Biochemist: The binder covers a surface of the MaoC protein from Thermoplasmatales archaeon E-plasma, made of loops bordered by short stretches of helix.

The target sequence is: MTAEEKTTEGRTITETDLVMFSYFTGDWTYLHTDREMAEKSIFGERVAHGYLTLSVSLGLMIRSGAINTNVFMALKSIERVSFLEPVKIGDTLTVSYSAERRESKSGSVVVTLSAKTFNQRKECVMEFVTVHLEKNR

The starting minibinder is: GIRELLEEAYDILMEMYRRNDTKDERLREELRRAVKRIIEYSERTGALSEQTVASFFYLLDKVENPDRLSMSSIYYAIRWVRRLIAEA

Folding the sequences together gives this model.
Amino acid sequence: MTAEEKTTEGRTITETDLVMFSYFTGDWTYLHTDREMAEKSIFGERVAHGYLTLSVSLGLMIRSGAINTNVFMALKSIERVSFLEPVKIGDTLTVSYSAERRESKSGSVVVTLSAKTFNQRKECVMEFVTVHLEKNR
Amino acid sequence: GIRELLEEAYDILMEMYRRNDTKDERLREELRRAVKRIIEYSERTGALSEQTVASFFYLLDKVENPDRLSMSSIYYAIRWVRRLIAEA
Repeated sequence: MTAEEKTTEGRTITETDLVMFSYFTGDWTYLHTDREMAEKSIFGERVAHGYLTLSVSLGLMIRSGAINTNVFMALKSIERVSFLEPVKIGDTLTVSYSAERRESKSGSVVVTLSAKTFNQRKECVMEFVTVHLEKNR
Repeated sequence: GIRELLEEAYDILMEMYRRNDTKDERLREELRRAVKRIIEYSERTGALSEQTVASFFYLLDKVENPDRLSMSSIYYAIRWVRRLIAEA
């Protein structure tokens, strides 16, 4: 069954996000954390971790109702993630996605989310697919 | 040397910028070759830092993949390469 495309609310990426994500994950790569060094890079400023962008994008979809959290069982896989443009402090992200649901032989529901994350300039910064499991009852 | 290679890449980037066109196959191929020469020269000679070479690999990846080279990418690359030339 094909679901209609939905678009989430926006979420602005902040310096706090980059710092907290670096602290939480242990990924202090200079492109995310060192303003002076990042300014010398092709990006010209600090950029968000790809994983941060993915995590925020998943959160936006969940808040928009992409997965029924009352029956959520597991995140099964994340597939074909492509990081297309850097995400910088001050960028506001939205996600446009479609959900396809298919009942499995075991009676669970397999939810496939096909998604694109955009910035405030309407540039696609990331494309990805996630597969979740929901219980049917 | 490295300055001349950087100037070649800069000239190509500036032409793309002036034309507002990232899809011209000739210019994309010229840029790909110029960036590869910079990387190869630097890997052989150490002319550029490892971080700078990594940024050229990022640019090369954008040039080699369909629809990944945006005007934003060109704009940032121009500013960055101009700085590298000034420091060479």

How do we compare variants?

Structural biologist: Each is judged against the reference, the best design so far. All structures and effects here are computed predictions for the interface, not measurements.

Biochemist: Binder Ser72, in helix 4, hydrogen-bonds to target Glu123. What does p.Ser72Arg do?

Structural biologist: It is predicted to be tolerated, with no gain, so the reference stays. Arginine forms a salt bridge with Glu123 but lies against target Arg121, so attraction and repulsion may cancel.

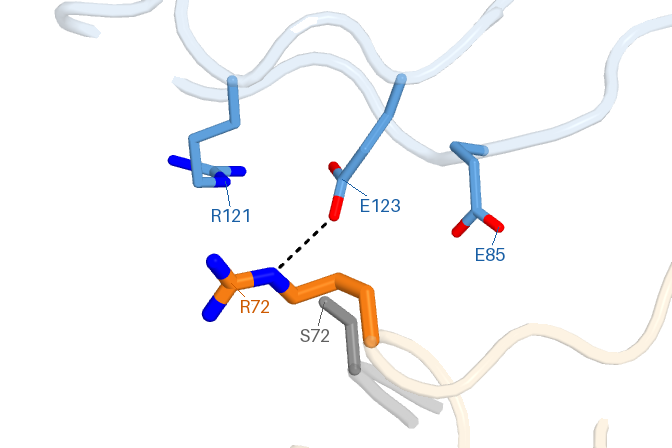
The change p.Ser72Arg near target Glu85, Arg121 and Glu123, with the old side chain gray, the new one orange and target residues blue. In every panel, a dashed line is a polar contact in that particular model; some don't hold up in repeat predictions, and the text doesn't count them.

Biochemist: Binder Trp80, also in helix 4, lies against target Ser41 and Ile42 and hydrogen-bonds to the Lys40 backbone. And p.Trp80Lys?

Structural biologist: That is a predicted loss. The complex can't be modelled reliably, but a flexible, charged chain probably replaces the broad ring poorly.

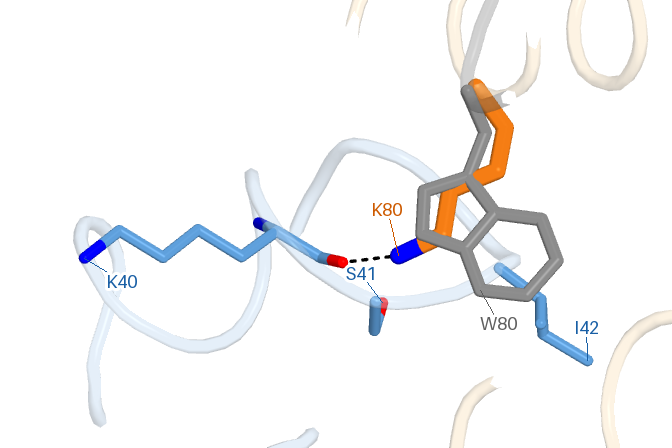
The change p.Trp80Lys near target Lys40, Ser41 and Ile42.

Biochemist: Binder Leu59, in helix 3, rests on target Ile42, while its loop residue Arg68 contacts target Leu84 and hydrogen-bonds to the Phe83 backbone. What about p.Leu59Ala + p.Arg68Leu?

Structural biologist: The pair is computed to be unfavorable. The binder's placement becomes uncertain, and neither change can be singled out.

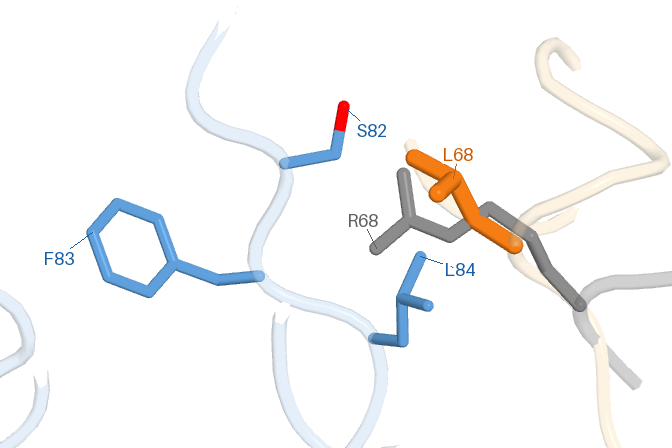
The change p.Arg68Leu near target Ser82, Phe83 and Leu84.

Biochemist: In that loop, binder Ser70 hydrogen-bonds to target Glu85. How does p.Ser70Leu fare?

Structural biologist: Predicted affinity holds steady, and serine stays. Leucine settles against target Glu85 and Glu123, perhaps making up for the lost bond.

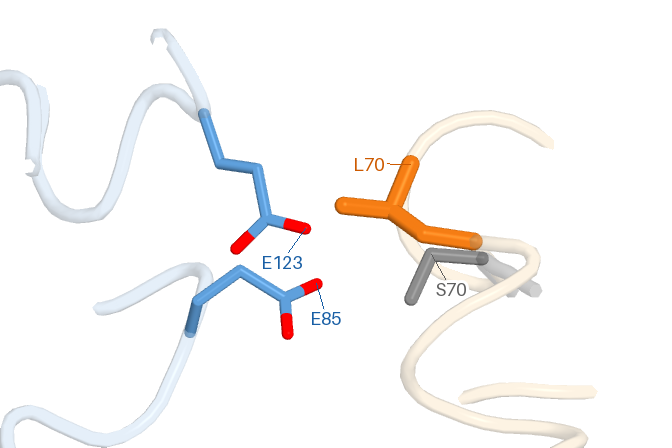
The change p.Ser70Leu near target Glu85 and Glu123.

Biochemist: Binder Tyr58, in helix 3, covers target Ile42 and Phe43. What happens with p.Tyr58His?

Structural biologist: It is predicted to diminish binding. No dependable arrangement emerges, though a smaller, more polar ring plausibly suits this hydrophobic patch less well.

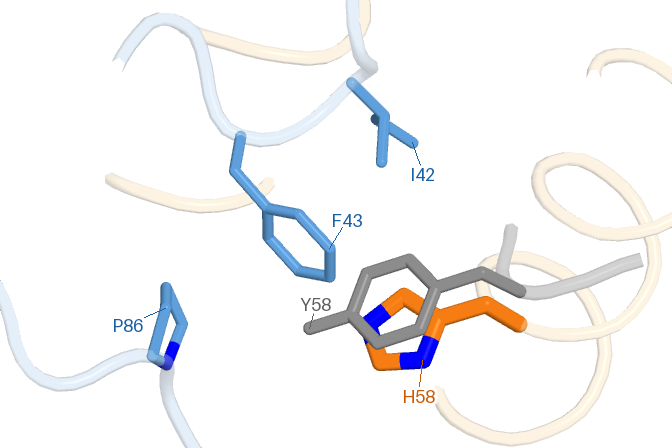
The change p.Tyr58His near target Ile42, Phe43 and Pro86.

Biochemist: Binder Tyr76, in helix 4, only grazes target Ile42, Phe43 and Lys88. And p.Tyr76Met?

Structural biologist: It gives a predicted gain and becomes the reference. Methionine nestles against Ile42 and Phe43, probably because its flexible, nonpolar chain fits where the rigid ring cannot.

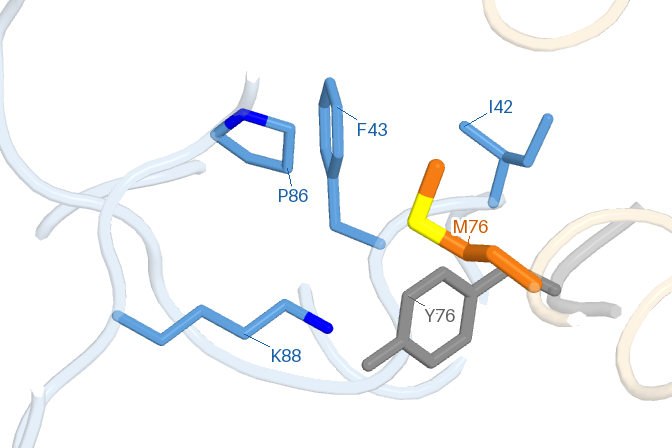
The change p.Tyr76Met near target Ile42, Phe43, Pro86 and Lys88.

Biochemist: Binder Arg83, in helix 4, hydrogen-bonds to the target's Glu39 backbone, and Ser70 still bonds to Glu85. What of p.Ser70Gln + p.Arg83Ser?

Structural biologist: Predicted affinity falls. Glutamine lies on Glu85 and bonds to the target's Cys124 backbone, while Ser83 finds no lasting partner. Binder Ser72 also switches from target Glu123 to Glu85. Either change could be responsible.

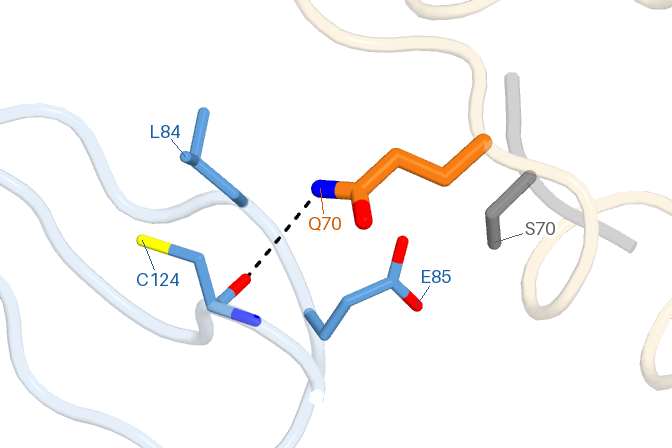
The change p.Ser70Gln near target Leu84, Glu85 and Cys124.

Biochemist: And p.Ser70Gly, which removes the hydroxyl that meets target Glu85?

Structural biologist: It is predicted to be damaging. Glycine hardly reaches Glu85 and may loosen the loop. A new contact between binder Arg83 and target Lys40 doesn't compensate.

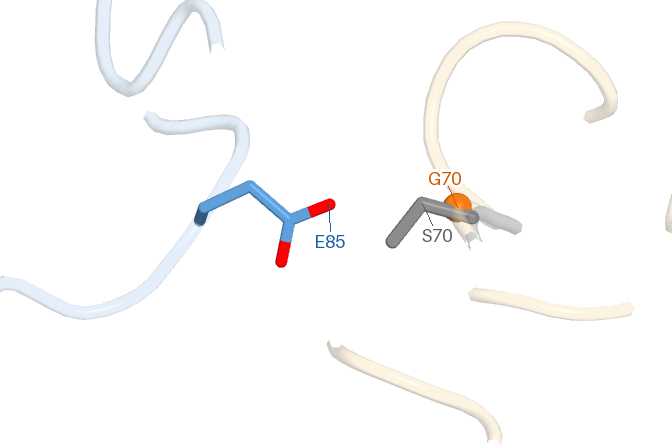
The change p.Ser70Gly near target Glu85.

Biochemist: Binder Ser55, in helix 3, touches target Ile42 and hydrogen-bonds to its backbone. What does p.Ser55Gly do?

Structural biologist: It is computed to be neutral, so the reference stands. Glycine only brushes Ile42, suggesting that serine's contacts contribute little.

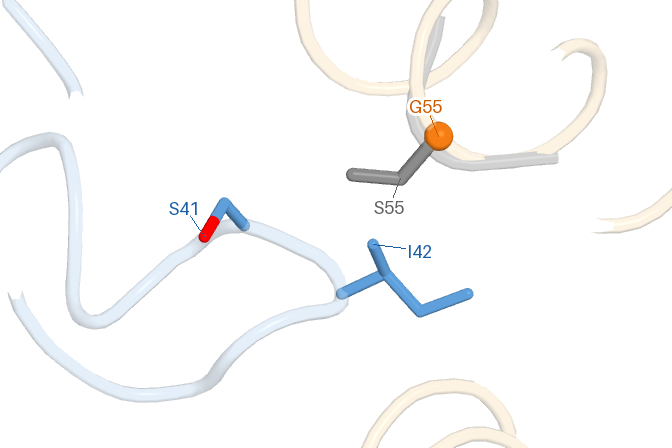
The change p.Ser55Gly near target Ser41 and Ile42.

Biochemist: Back at the binder serine that bonds to target Glu85, what about p.Ser70Glu?

Structural biologist: The result is a predicted loss. Glutamate scarcely meets Glu85, presumably because it cannot donate the hydrogen bond and the like charges repel.

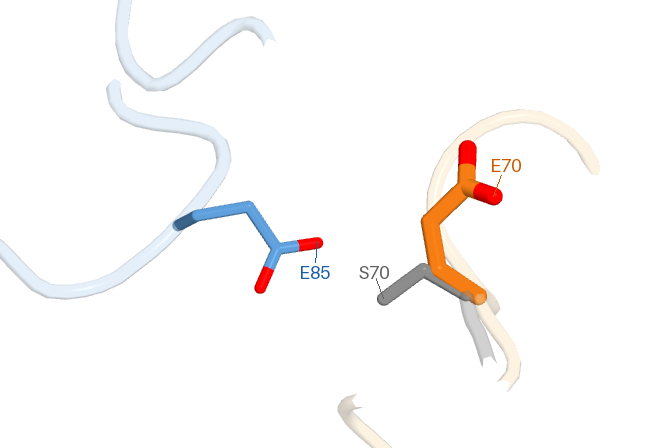
The change p.Ser70Glu near target Glu85.

Biochemist: Binder Ser73, in helix 4, skims target Glu85, and Ser55 still bonds to Ile42. How does p.Ser55Asp + p.Ser73Ile compare?

Structural biologist: The pair is predicted to boost binding, and both changes enter the reference. Aspartate keeps the backbone bond and contacts target Ser41 as well as Ile42. Isoleucine lightly touches target Leu84 and Glu85, and binder Lys62 gains a bond to the target's Phe83 backbone. The fit may be closer overall, but the credit can't be divided.

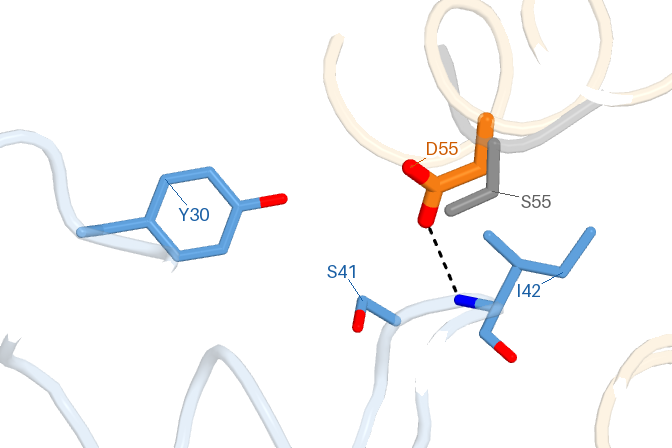
The change p.Ser55Asp near target Tyr30, Ser41 and Ile42.

Biochemist: What about p.Arg83Met, at the binder arginine bonded to the target's Glu39 backbone?

Structural biologist: Predicted affinity is essentially unchanged, and arginine stays. Methionine leans on target Lys40, apparently an even trade for the bond.

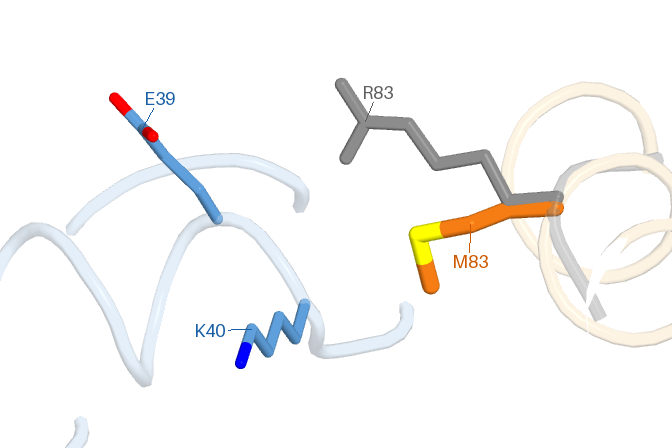
The change p.Arg83Met near target Glu39 and Lys40.

Biochemist: Binder Tyr58 still covers target Ile42 and Phe43, while Leu59 now just grazes Ile42. And p.Tyr58Leu + p.Leu59Ala?

Structural biologist: That brings a large predicted loss. Leu58 retains only Phe43, Ala59 remains marginal, and binder Lys62 loses its bond to target Phe83. Uncovering Ile42 is a plausible cause, though neither change is isolated.

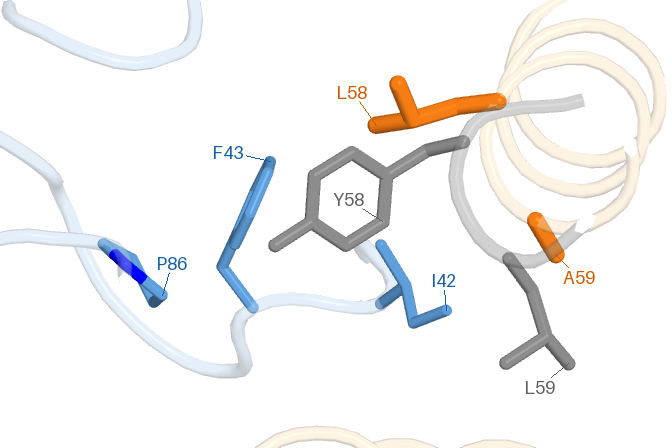
The changes p.Tyr58Leu + p.Leu59Ala near target Ile42, Phe43 and Pro86.

Biochemist: Binder Lys62, in helix 3, hydrogen-bonds to the target's Phe83 backbone. What does p.Lys62Trp do?

Structural biologist: It is computed to be unfavorable. The ring lies against target Ile42 and Phe43, but the backbone bond goes, as does one from binder Arg68 to target Ser82. Polar anchoring seems to matter more here than added packing.

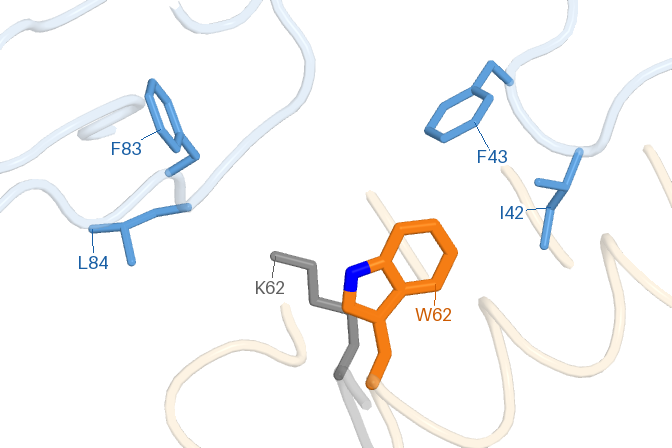
The change p.Lys62Trp near target Ile42, Phe43, Phe83 and Leu84.

Biochemist: Binder Ala77, in helix 4, has only a faint contact with target Ile42. With Lys62 bonded as before, what about p.Lys62Arg + p.Ala77Ser?

Structural biologist: They are predicted to be tolerated, without displacing the reference. Arginine bonds to the target's Phe83 and Leu84 backbones and rests on Leu84, probably preserving lysine's role. Ser77 stays peripheral, and binder Arg68 trades target Ser82 for the Phe83 backbone.

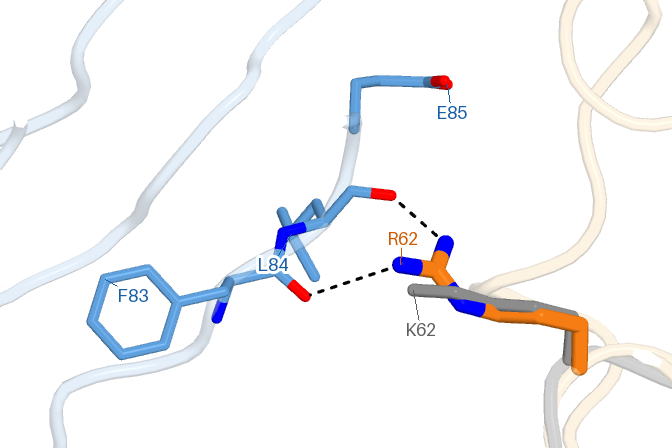
The change p.Lys62Arg near target Phe83, Leu84 and Glu85.

Biochemist: Binder Met76 now sits on target Phe43 and Pro86, with Leu59 at the edge of Ile42. And p.Leu59Ile + p.Met76Lys?

Structural biologist: Predicted affinity falls sharply. Isoleucine meets Ile42, but lysine gives up methionine's packing and approaches target Lys88. Binder Ser72 again moves from target Glu123 to Glu85. Lost packing and repulsion are likely causes, although isoleucine may contribute.

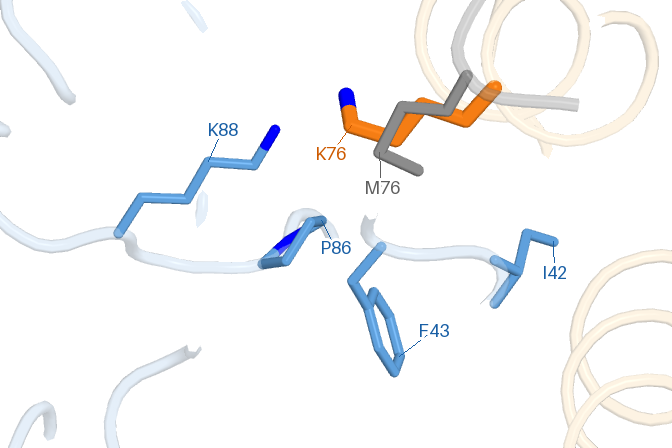
The change p.Met76Lys near target Ile42, Phe43, Pro86 and Lys88.

Biochemist: Binder Gln51, in helix 3, lies against target Tyr30 and hydrogen-bonds to it. What does p.Gln51Tyr do?

Structural biologist: It is predicted to be advantageous and joins the reference. Tyrosine spans target Tyr30 and Met37. The wider nonpolar contact probably outweighs losing both glutamine's bond and the one between binder Ser72 and target Glu123.

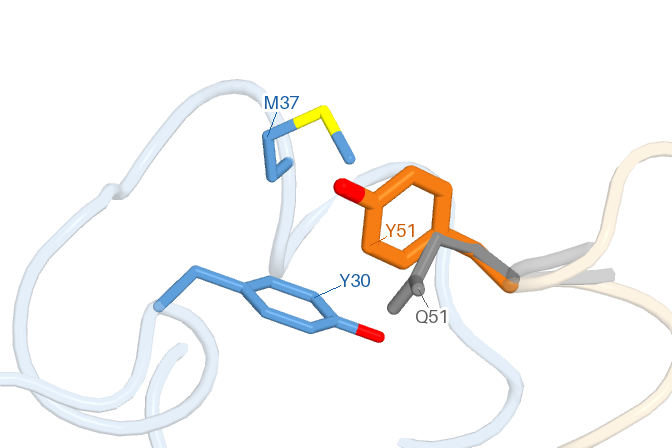
The change p.Gln51Tyr near target Tyr30 and Met37.

Biochemist: Which design comes out best?

Structural biologist: The one carrying p.Gln51Tyr + p.Ser55Asp + p.Ser73Ile + p.Tyr76Met, with a large predicted gain over the start and a confidently modelled interface.

Its sequence is: GIRELLEEAYDILMEMYRRNDTKDERLREELRRAVKRIIEYSERTGALSEYTVADFFYLLDKVENPDRLSMSIIYMAIRWVRRLIAEA

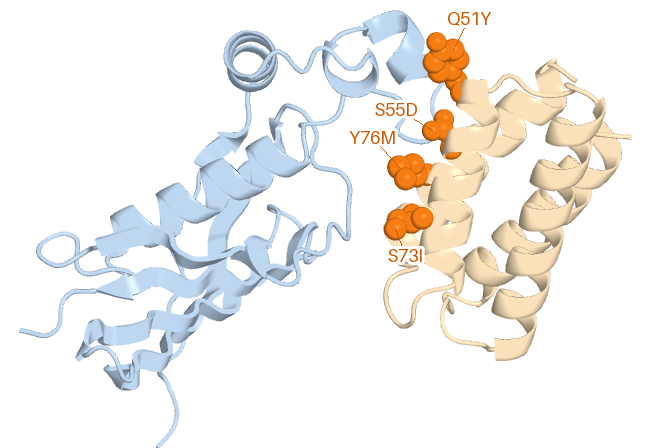
The final complex, with the target pale blue, the binder pale orange and side chains that differ from the start as orange spheres.

Biochemist: So what does this target want from a binder?

Structural biologist: The predictions favor broad hydrophobic coverage of target Ile42 and Phe43, shared among the rings of binder Tyr58 and Trp80 and the flexible Met76, which reaches target Pro86. They also favor an aromatic residue at binder position 51, over target Tyr30 and Met37. Binder Asp55 and Ile73 are favored as a pair.

Alongside that patch, they favor lysine or arginine at binder position 62, bonding to the target's Phe83 and Leu84 backbones, with Arg68 nearby. Binder position 70 suits serine, or leucine, against target Glu85, while positions 72 and 83 allow some latitude.

They argue against shrinking the binder's rings at 58 and 80, placing tryptophan at 62 or glycine at 70, and setting like charges beside target Glu85 or, probably, Lys88.